Our target is a thiol-disulfide oxidoreductase of the DCC family from an unclassified Shimia, or possibly one domain of that protein. The site we care about is built almost entirely from helices, and it offers a stretch of aromatic and aliphatic side chains with several charged residues alongside.

Here is the target sequence: MSDETRVLFNADCPICNAEICHYRAYTKARGLNVAYDDLNSDALSDWKIDPETAARRLHVVKEGKLYVGVAAFVALWSEMPRYRWMAKIVRLPGIWQLSNGVYERILAPWLYRKHLKRSRKA

And here is the starting design, a minibinder of 91 residues: GPHHKPFTVAGVLGVIAAIALAPLLRRAARRASSRAARRLRRNARRIARSTRDFLDRAPYMSDDELIQLQFQFVEYVGEIVSTLEEEAARD

The two are predicted to dock like this:
Amino acid sequence: MSDETRVLFNADCPICNAEICHYRAYTKARGLNVAYDDLNSDALSDWKIDPETAARRLHVVKEGKLYVGVAAFVALWSEMPRYRWMAKIVRLPGIWQLSNGVYERILAPWLYRKHLKRSRKA
Amino acid sequence: GPHHKPFTVAGVLGVIAAIALAPLLRRAARRASSRAARRLRRNARRIARSTRDFLDRAPYMSDDELIQLQFQFVEYVGEIVSTLEEEAARD
Repeated sequence: MSDETRVLFNADCPICNAEICHYRAYTKARGLNVAYDDLNSDALSDWKIDPETAARRLHVVKEGKLYVGVAAFVALWSEMPRYRWMAKIVRLPGIWQLSNGVYERILAPWLYRKHLKRSRKA
Repeated sequence: GPHHKPFTVAGVLGVIAAIALAPLLRRAARRASSRAARRLRRNARRIARSTRDFLDRAPYMSDDELIQLQFQFVEYVGEIVSTLEEEAARD
């Protein structure tokens, strides 16, 4: 049974890449068992998620369970002592709903529209 | 304008968390040890300064600078949370 946490992210999204690369550097420096897969690479095939679904939200597999959106960020932040406090706060009643509302209605759609613009130029 | 500044998920949700922590910070400062109270005030000032620098300089900052500022903000909020957790453990 693997204890590895896996993160599926969009390396072609400059903001997404910068944020996730920040976490990748942190987890590598501390020897934490977290792997990062670019949805624009062959690694996507292992996730069994179509490219458009993968681009809409962050996806994380932890302990064999799939987390999507804010839950995916919570799963990832929980692996990192520096960011574990964010996971704790975001899960609180009220804050959970607000965080999900902001992510699902504003941040994710905005990033997805930018992804679509980049894809059309290909 | 139509160009949006680069906001990370950590940055946006960190702002939400900081707003949610404000009443707890006020209550904790009244009951905190002198050392804990100094740490809370120091990090609150760092947050205020970071916010003012953003508001004053954001149009002139590169995307990388804006992203680094957001992680710096997150770090200061994390220090406040750490201080509050340490104080709670003291009973």

Every structure and outcome we discuss comes from computational prediction, and none from an experiment.

The binder meets the target with its first and third helices. On the first, binder V9 and A10 make backbone hydrogen bonds to target E19, while V9, V12, L13, I16, A17 and A20 lie along a largely hydrophobic surface. On the third, binder F71, V74, V77 and V81 cover a patch running from target H22 and Y23 to W85, and binder E85 forms a salt bridge with target K88. Each variant changes the best binder so far, which we call the working design, and is judged against it.

We begin with L21K+F71Y, which, as far as binding the target goes, is predicted to be severely detrimental. Binder L21, on the first helix, only grazes target I89, whereas F71 nestles against target E19, H22, Y23 and Y83. The variant cannot be placed reliably on the target, so we have no new contacts to inspect. The added hydroxyl may crowd the site, or lysine may sit badly beside a hydrophobic surface, but we cannot separate the two. We keep the starting design.

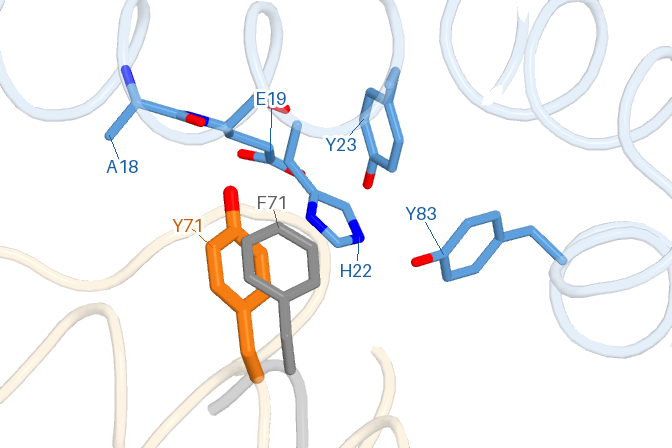
Here is F71Y among target A18, E19, H22, Y23 and Y83, with the old side chain in gray, the new one in orange and the target's residues in blue. In every panel, a dashed line is a polar contact in that particular model; the text follows the consensus of the predictions, so the two can differ.

For the P6S variant, the computed affinity declines sharply. Binder P6 sits in the loop leading into the first helix and rests against target I15. Serine still touches I15, so the contacts alone do not explain the drop. Proline restricts its backbone, and one reasonable guess is that it holds this loop in a useful shape. The proline stays.

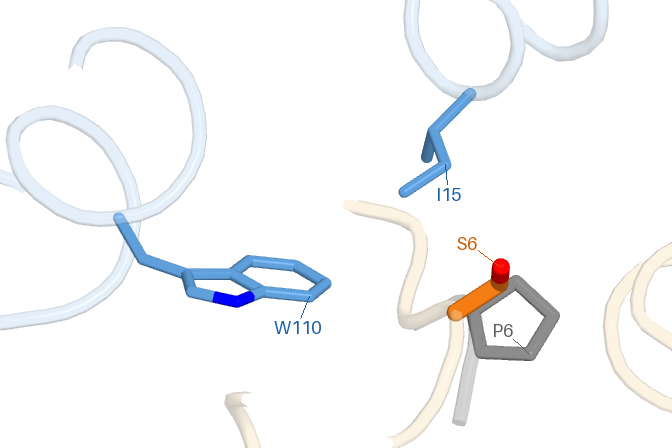
This is P6S, beside target I15 and W110.

With F71H applied, binding is expected to be greatly reduced. Where phenylalanine lies against target E19, H22, Y23 and Y83, histidine leaves us without a trustworthy model of the complex, and this time a single change is responsible. Histidine is smaller and more polar, so it presumably covers this patch poorly when nothing else makes up the difference. We keep F71.

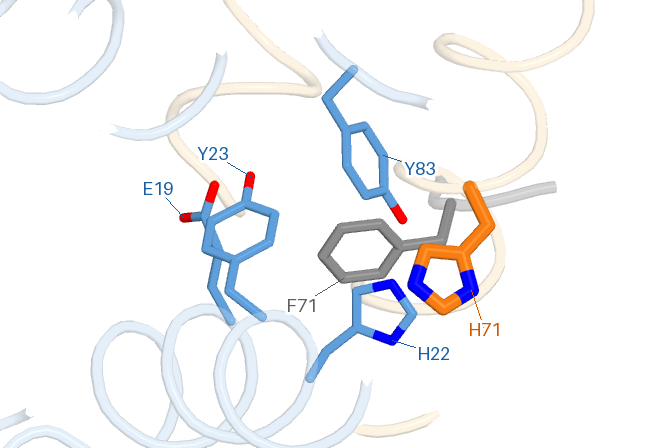
We see F71H with target E19, H22, Y23 and Y83.

As a result of A28R, predicted affinity toward the target is gained. Position 28 lies farther along the binder's first helix, and neither alanine nor arginine makes a lasting contact with the target. Elsewhere, binder A10 loses its contact with target M86, which hardly explains an improvement. Arginine may simply suit this part of the helix, though that is conjecture. A28R enters the working design.

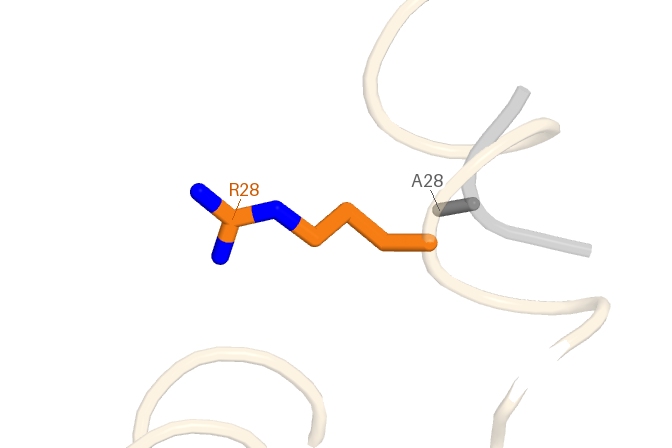
This is A28R, with no target residue near enough to draw.

For the L84F variant, modelled binding persists more or less unchanged. Binder position 84 is on the third helix, right next to the salt-bridging E85, yet neither leucine nor phenylalanine engages the target consistently. The larger hydrophobic side chain apparently finds nothing new to hold, and we leave it behind.

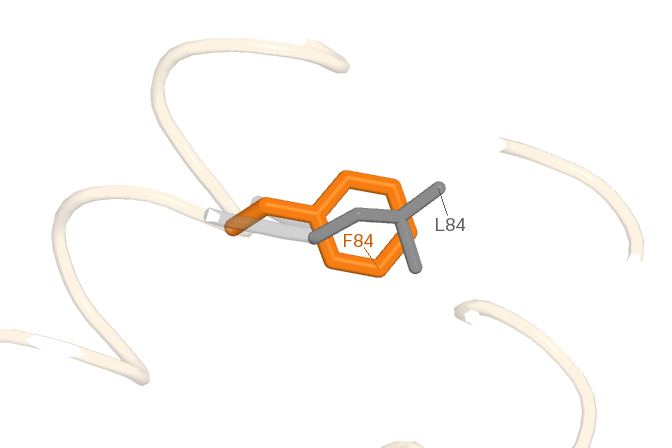
Here is L84F, again too far from the target for any of its residues to appear.

With E75S+G78P, the prediction is that the binder may well bind far less avidly. Both positions are on the third helix, where binder E75 brushes target R82 and G78 brushes target W85. After the changes, no dependable arrangement of the two proteins emerges. Proline is the natural suspect, since it lacks the amide hydrogen a helix needs and could bend this one in the middle of its binding face. Losing the charge of E75 may matter too. Neither change is kept.

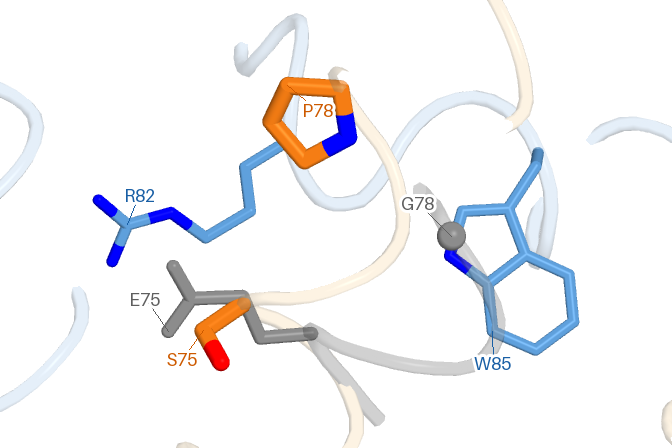
The E75S+G78P variant is laid onto the earlier design's pose, next to target R82 and W85.

As far as binding goes, T8K+A10V is computed to be highly detrimental. Binder T8, at the end of the loop, leans on target E19, and the backbone of A10 hydrogen-bonds to that same glutamate. You might expect a lysine to welcome a nearby acid, yet the variant has no convincing placement on the target. Perhaps the long lysine or the branched valine disturbs the way the first helix begins over E19. The working design stands.

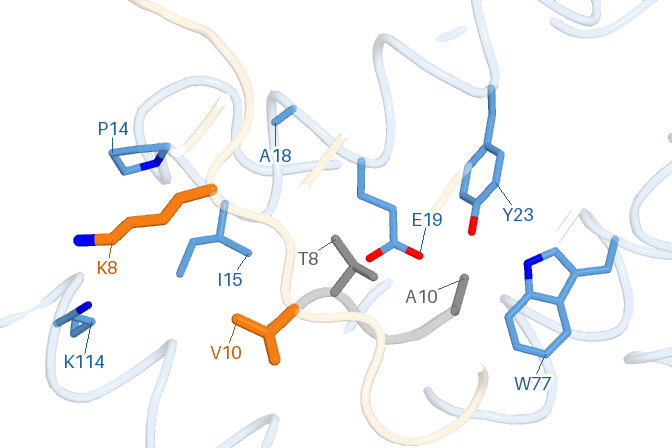
Here T8K+A10V is laid onto the earlier design's pose, with target residues including I15, A18, E19, Y23 and W77.

For the I16L+A20I variant, the predicted affinity holds roughly steady. On the first helix, binder position 16 trades target L98 for V102, and position 20 stays against target I95. Binder A10 regains target M86, but L13 loses target V70 and W77, and A17 loses target I89. It looks as though one hydrophobic fit has been exchanged for another of similar worth, and we do not adopt it.

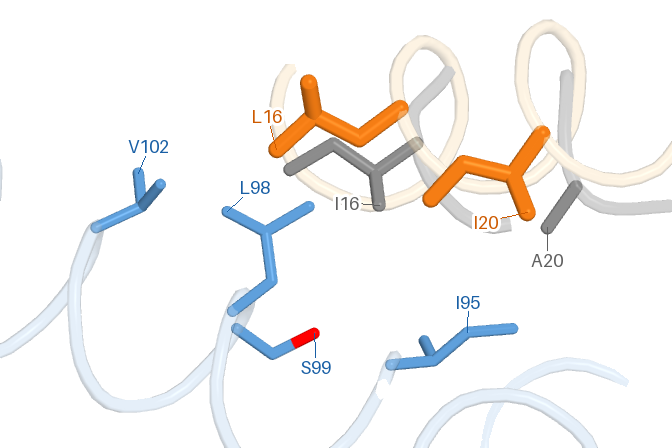
This view shows I16L+A20I with target I95, L98, S99 and V102.

With K5W+V12Y applied, modelled binding is much reduced. In the loop, binder K5 skims target W110, and tryptophan only skims I15 and W110. On the first helix, binder V12 lies against target L107, whereas tyrosine reaches to target S99 and hydrogen-bonds there. The neighbors rearrange: binder L13 exchanges target V70 and S99 for V90, A20 leaves target I95, and A10 picks up target M86. The bulky tyrosine may be nudging the helix out of its seat, although the tryptophan could contribute. A new hydrogen bond, then, is no guarantee of a better design, and we drop both changes.

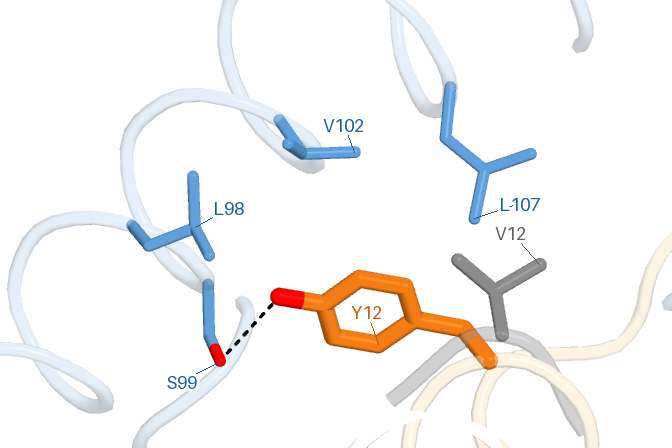
We see V12Y among target L98, S99, V102 and L107.

As a result of S50A+Y76R, a great deal of predicted affinity is gained. Neither binder position 50, on the second helix, nor 76, on the third, has a steady contact with the target before or after. The differences appear elsewhere. Binder V74 gains a backbone hydrogen bond with target W85, and binder E75 gains a hydrogen bond to target H22 and a salt bridge with target R82, while L21 loses target I89. Alanine and arginine both favor helices, so they may settle the fold and present the third helix better. We cannot say which matters more, and both join A28R in the working design.

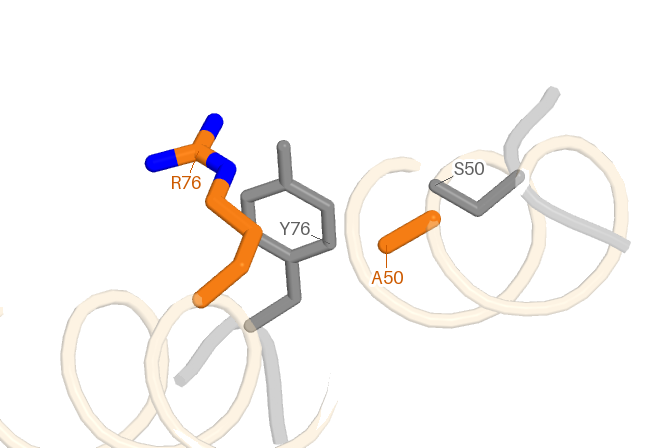
For S50A+Y76R, the old binder is laid onto the new pose, with no target residue close enough to draw.

For the K5Y+I16R variant, computed binding deteriorates. Tyrosine at binder position 5 makes only glancing contact with target I15 and W110, little more than lysine does with W110. Arginine at 16 still lies against target L98, as isoleucine does, but it brings a charge to a hydrophobic surface. That is a plausible cost, given that leucine is tolerated here, though the pair does not isolate it. We take neither.

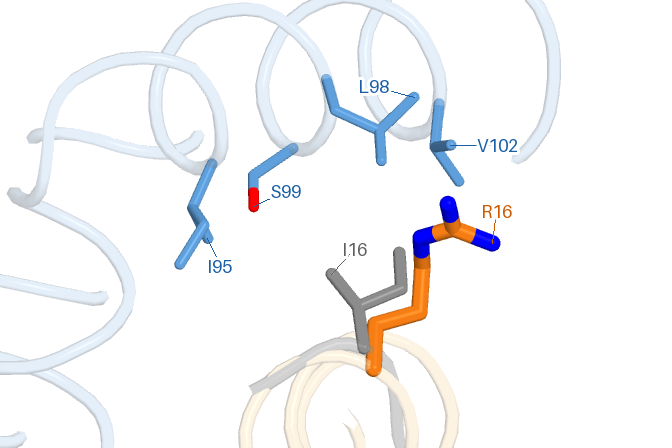
This is I16R, facing target I95, L98, S99 and V102.

With L13S, the binder is expected to bind the target much less avidly. Binder L13 reaches from the first helix to target V70, W77 and S99, and serine retains only W77. Over on the third helix, the backbone hydrogen bond between binder V74 and target W85 also disappears. A small polar side chain probably leaves a hollow in the heart of the interface, so L13 stays.

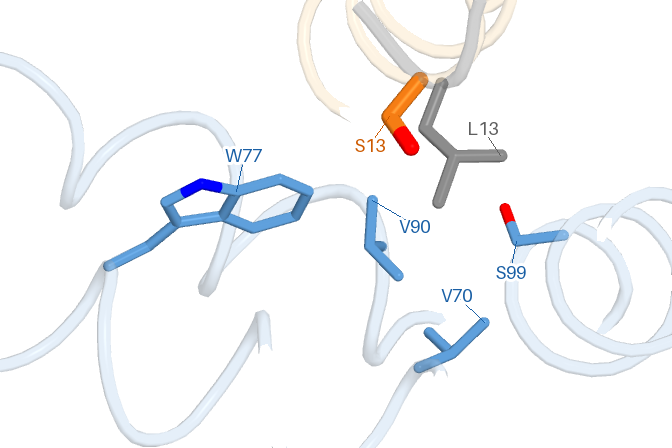
Here is L13S with target V70, W77, V90 and S99.

As far as binding the target goes, R30E is predicted to be about neutral. This reverses a charge on the first helix, at a position where neither residue keeps hold of the target. Binder A18 picks up target W85 and L21 recovers target I89, but with no evident benefit. The working design keeps R30.

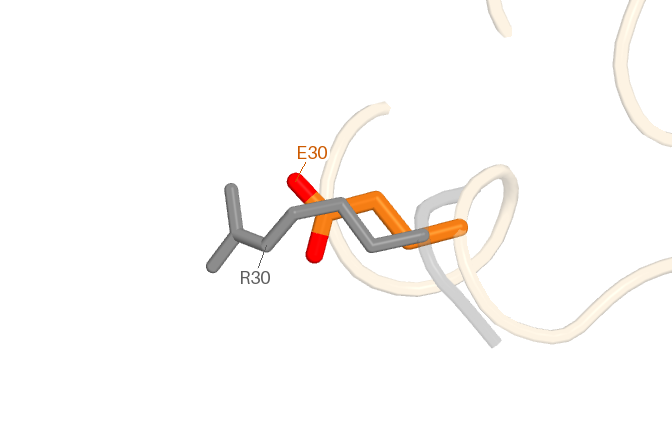
We see R30E, with no target residue within drawing range.

For the V9E+V77Y variant, the modelled affinity declines steeply. Binder V9 tucks against target F73, W77 and Y103 while its backbone bonds to E19, and binder V77 rests on target W85. The variant's position on the target is too uncertain to read. Glutamate at 9 would bury a charge among aromatic rings and near another acid, which seems costly, and tyrosine at 77 may be too large for its place. We discard the pair.

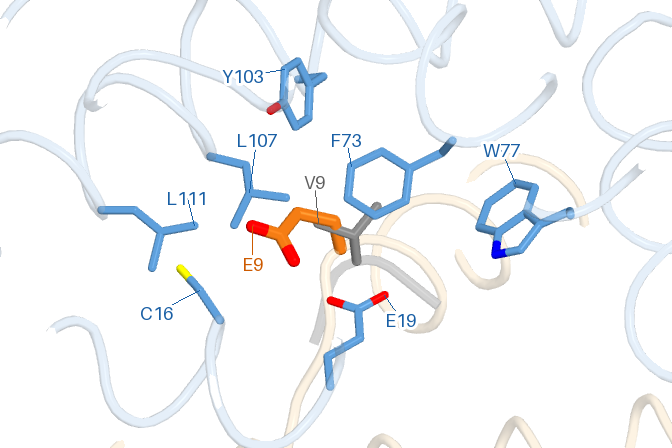
This view shows V9E with target residues including E19, F73, W77, Y103 and L107.

With T8N+L24W applied, predicted binding is reduced. Asparagine at binder position 8 remains against target E19, as threonine does. On the first helix, binder L24 has a faint contact with target L92 that tryptophan fails to sustain. These small differences do not clearly explain the result, though threonine's shape may better suit the entrance to the helix. Neither change goes forward.

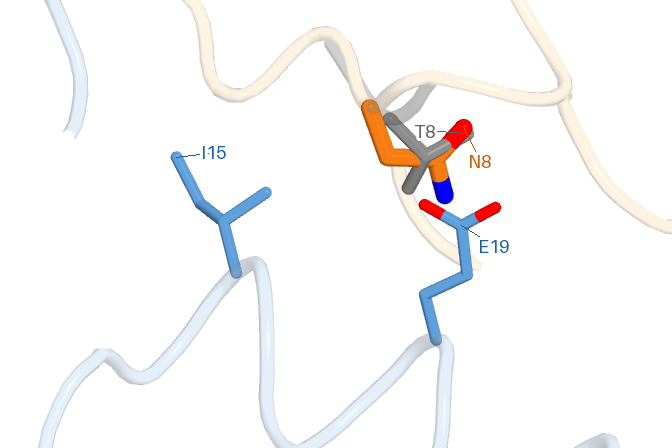
Here is T8N beside target I15 and E19.

As a result of A10Y, computed affinity toward the target is lost. Binder position 10 keeps its backbone hydrogen bond to target E19, and the new ring adds contact with target E19 and Y23. Binder A18 also gains target W85. However, binder V9 loses target W77, L13 loses target V70, and L21 loses target W85. The ring seems to win its own contacts at the expense of its neighbors' hydrophobic fit, so we keep alanine.

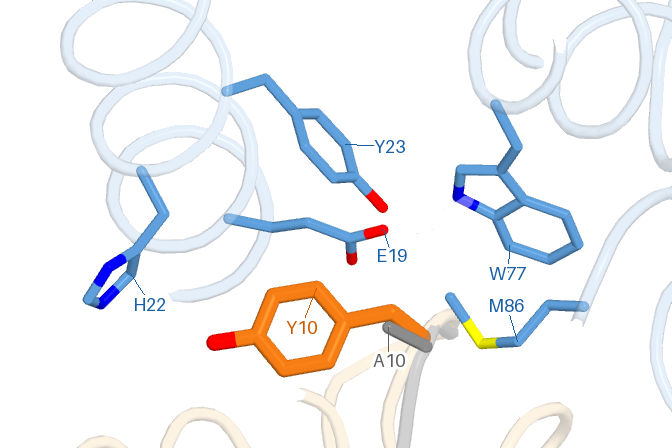
This is A10Y among target E19, H22, Y23, W77 and M86.

For the A10Y+F71N variant, binding is predicted to deteriorate. Binder Y10 keeps the backbone bond and lies against target E19, H22 and Y23, the very residues F71 covers in the working design, while N71 holds only H22. Binder A18 gains target W85, but V9, L13 and I16 lose target W77, V70 and L98 respectively. Notice that the setback is milder than with F71H, which suggests that the tyrosine partly stands in for the missing phenylalanine. Even so, we keep neither change.

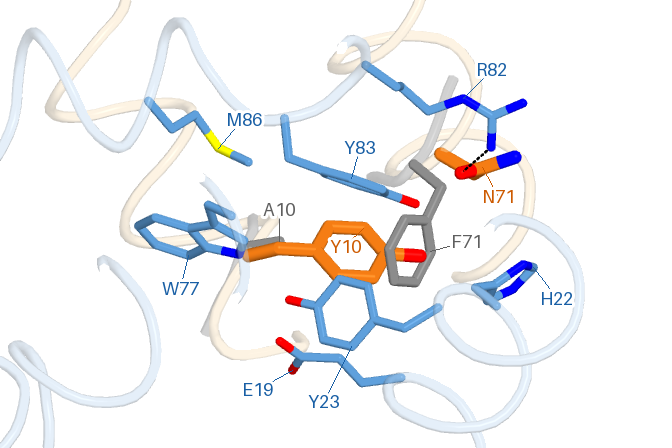
We see A10Y+F71N with target E19, H22, Y23, W77, R82, Y83 and M86.

The best design overall is therefore A28R+S50A+Y76R, which is predicted to bind far better than the start and has a confidently modelled interface.

Its sequence is: GPHHKPFTVAGVLGVIAAIALAPLLRRRARRASSRAARRLRRNARRIARATRDFLDRAPYMSDDELIQLQFQFVERVGEIVSTLEEEAARD

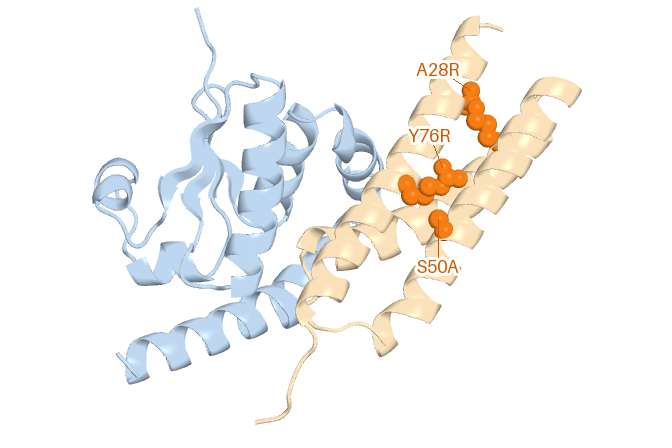
Here is the whole final complex, with the target in pale blue, the binder in pale orange and the side chains that differ from the start as orange spheres.

So what does this target want from a binder? The predictions favor a helix that begins over target E19, with backbone hydrogen bonds from binder positions 9 and 10 and with P6 and T8 leading in. They favor valine at 9 against the target's aromatic rings, a small residue at 10, leucine at 13, and aliphatic side chains at 12, 16 and 20, with some latitude at the last two.

On the third helix, they favor phenylalanine at 71 against target H22 and Y23, valines at 74, 77 and 81 around target W85, and glutamates at 75 and 85 to meet target R82 and K88. They argue against polar or charged residues in the hydrophobic positions, bulky rings near the start of the first helix, and probably proline within the third. And they reward attention beyond the interface, because the changes we carry forward, R28 and the pair A50 and R76, make no steady contact with the target at all.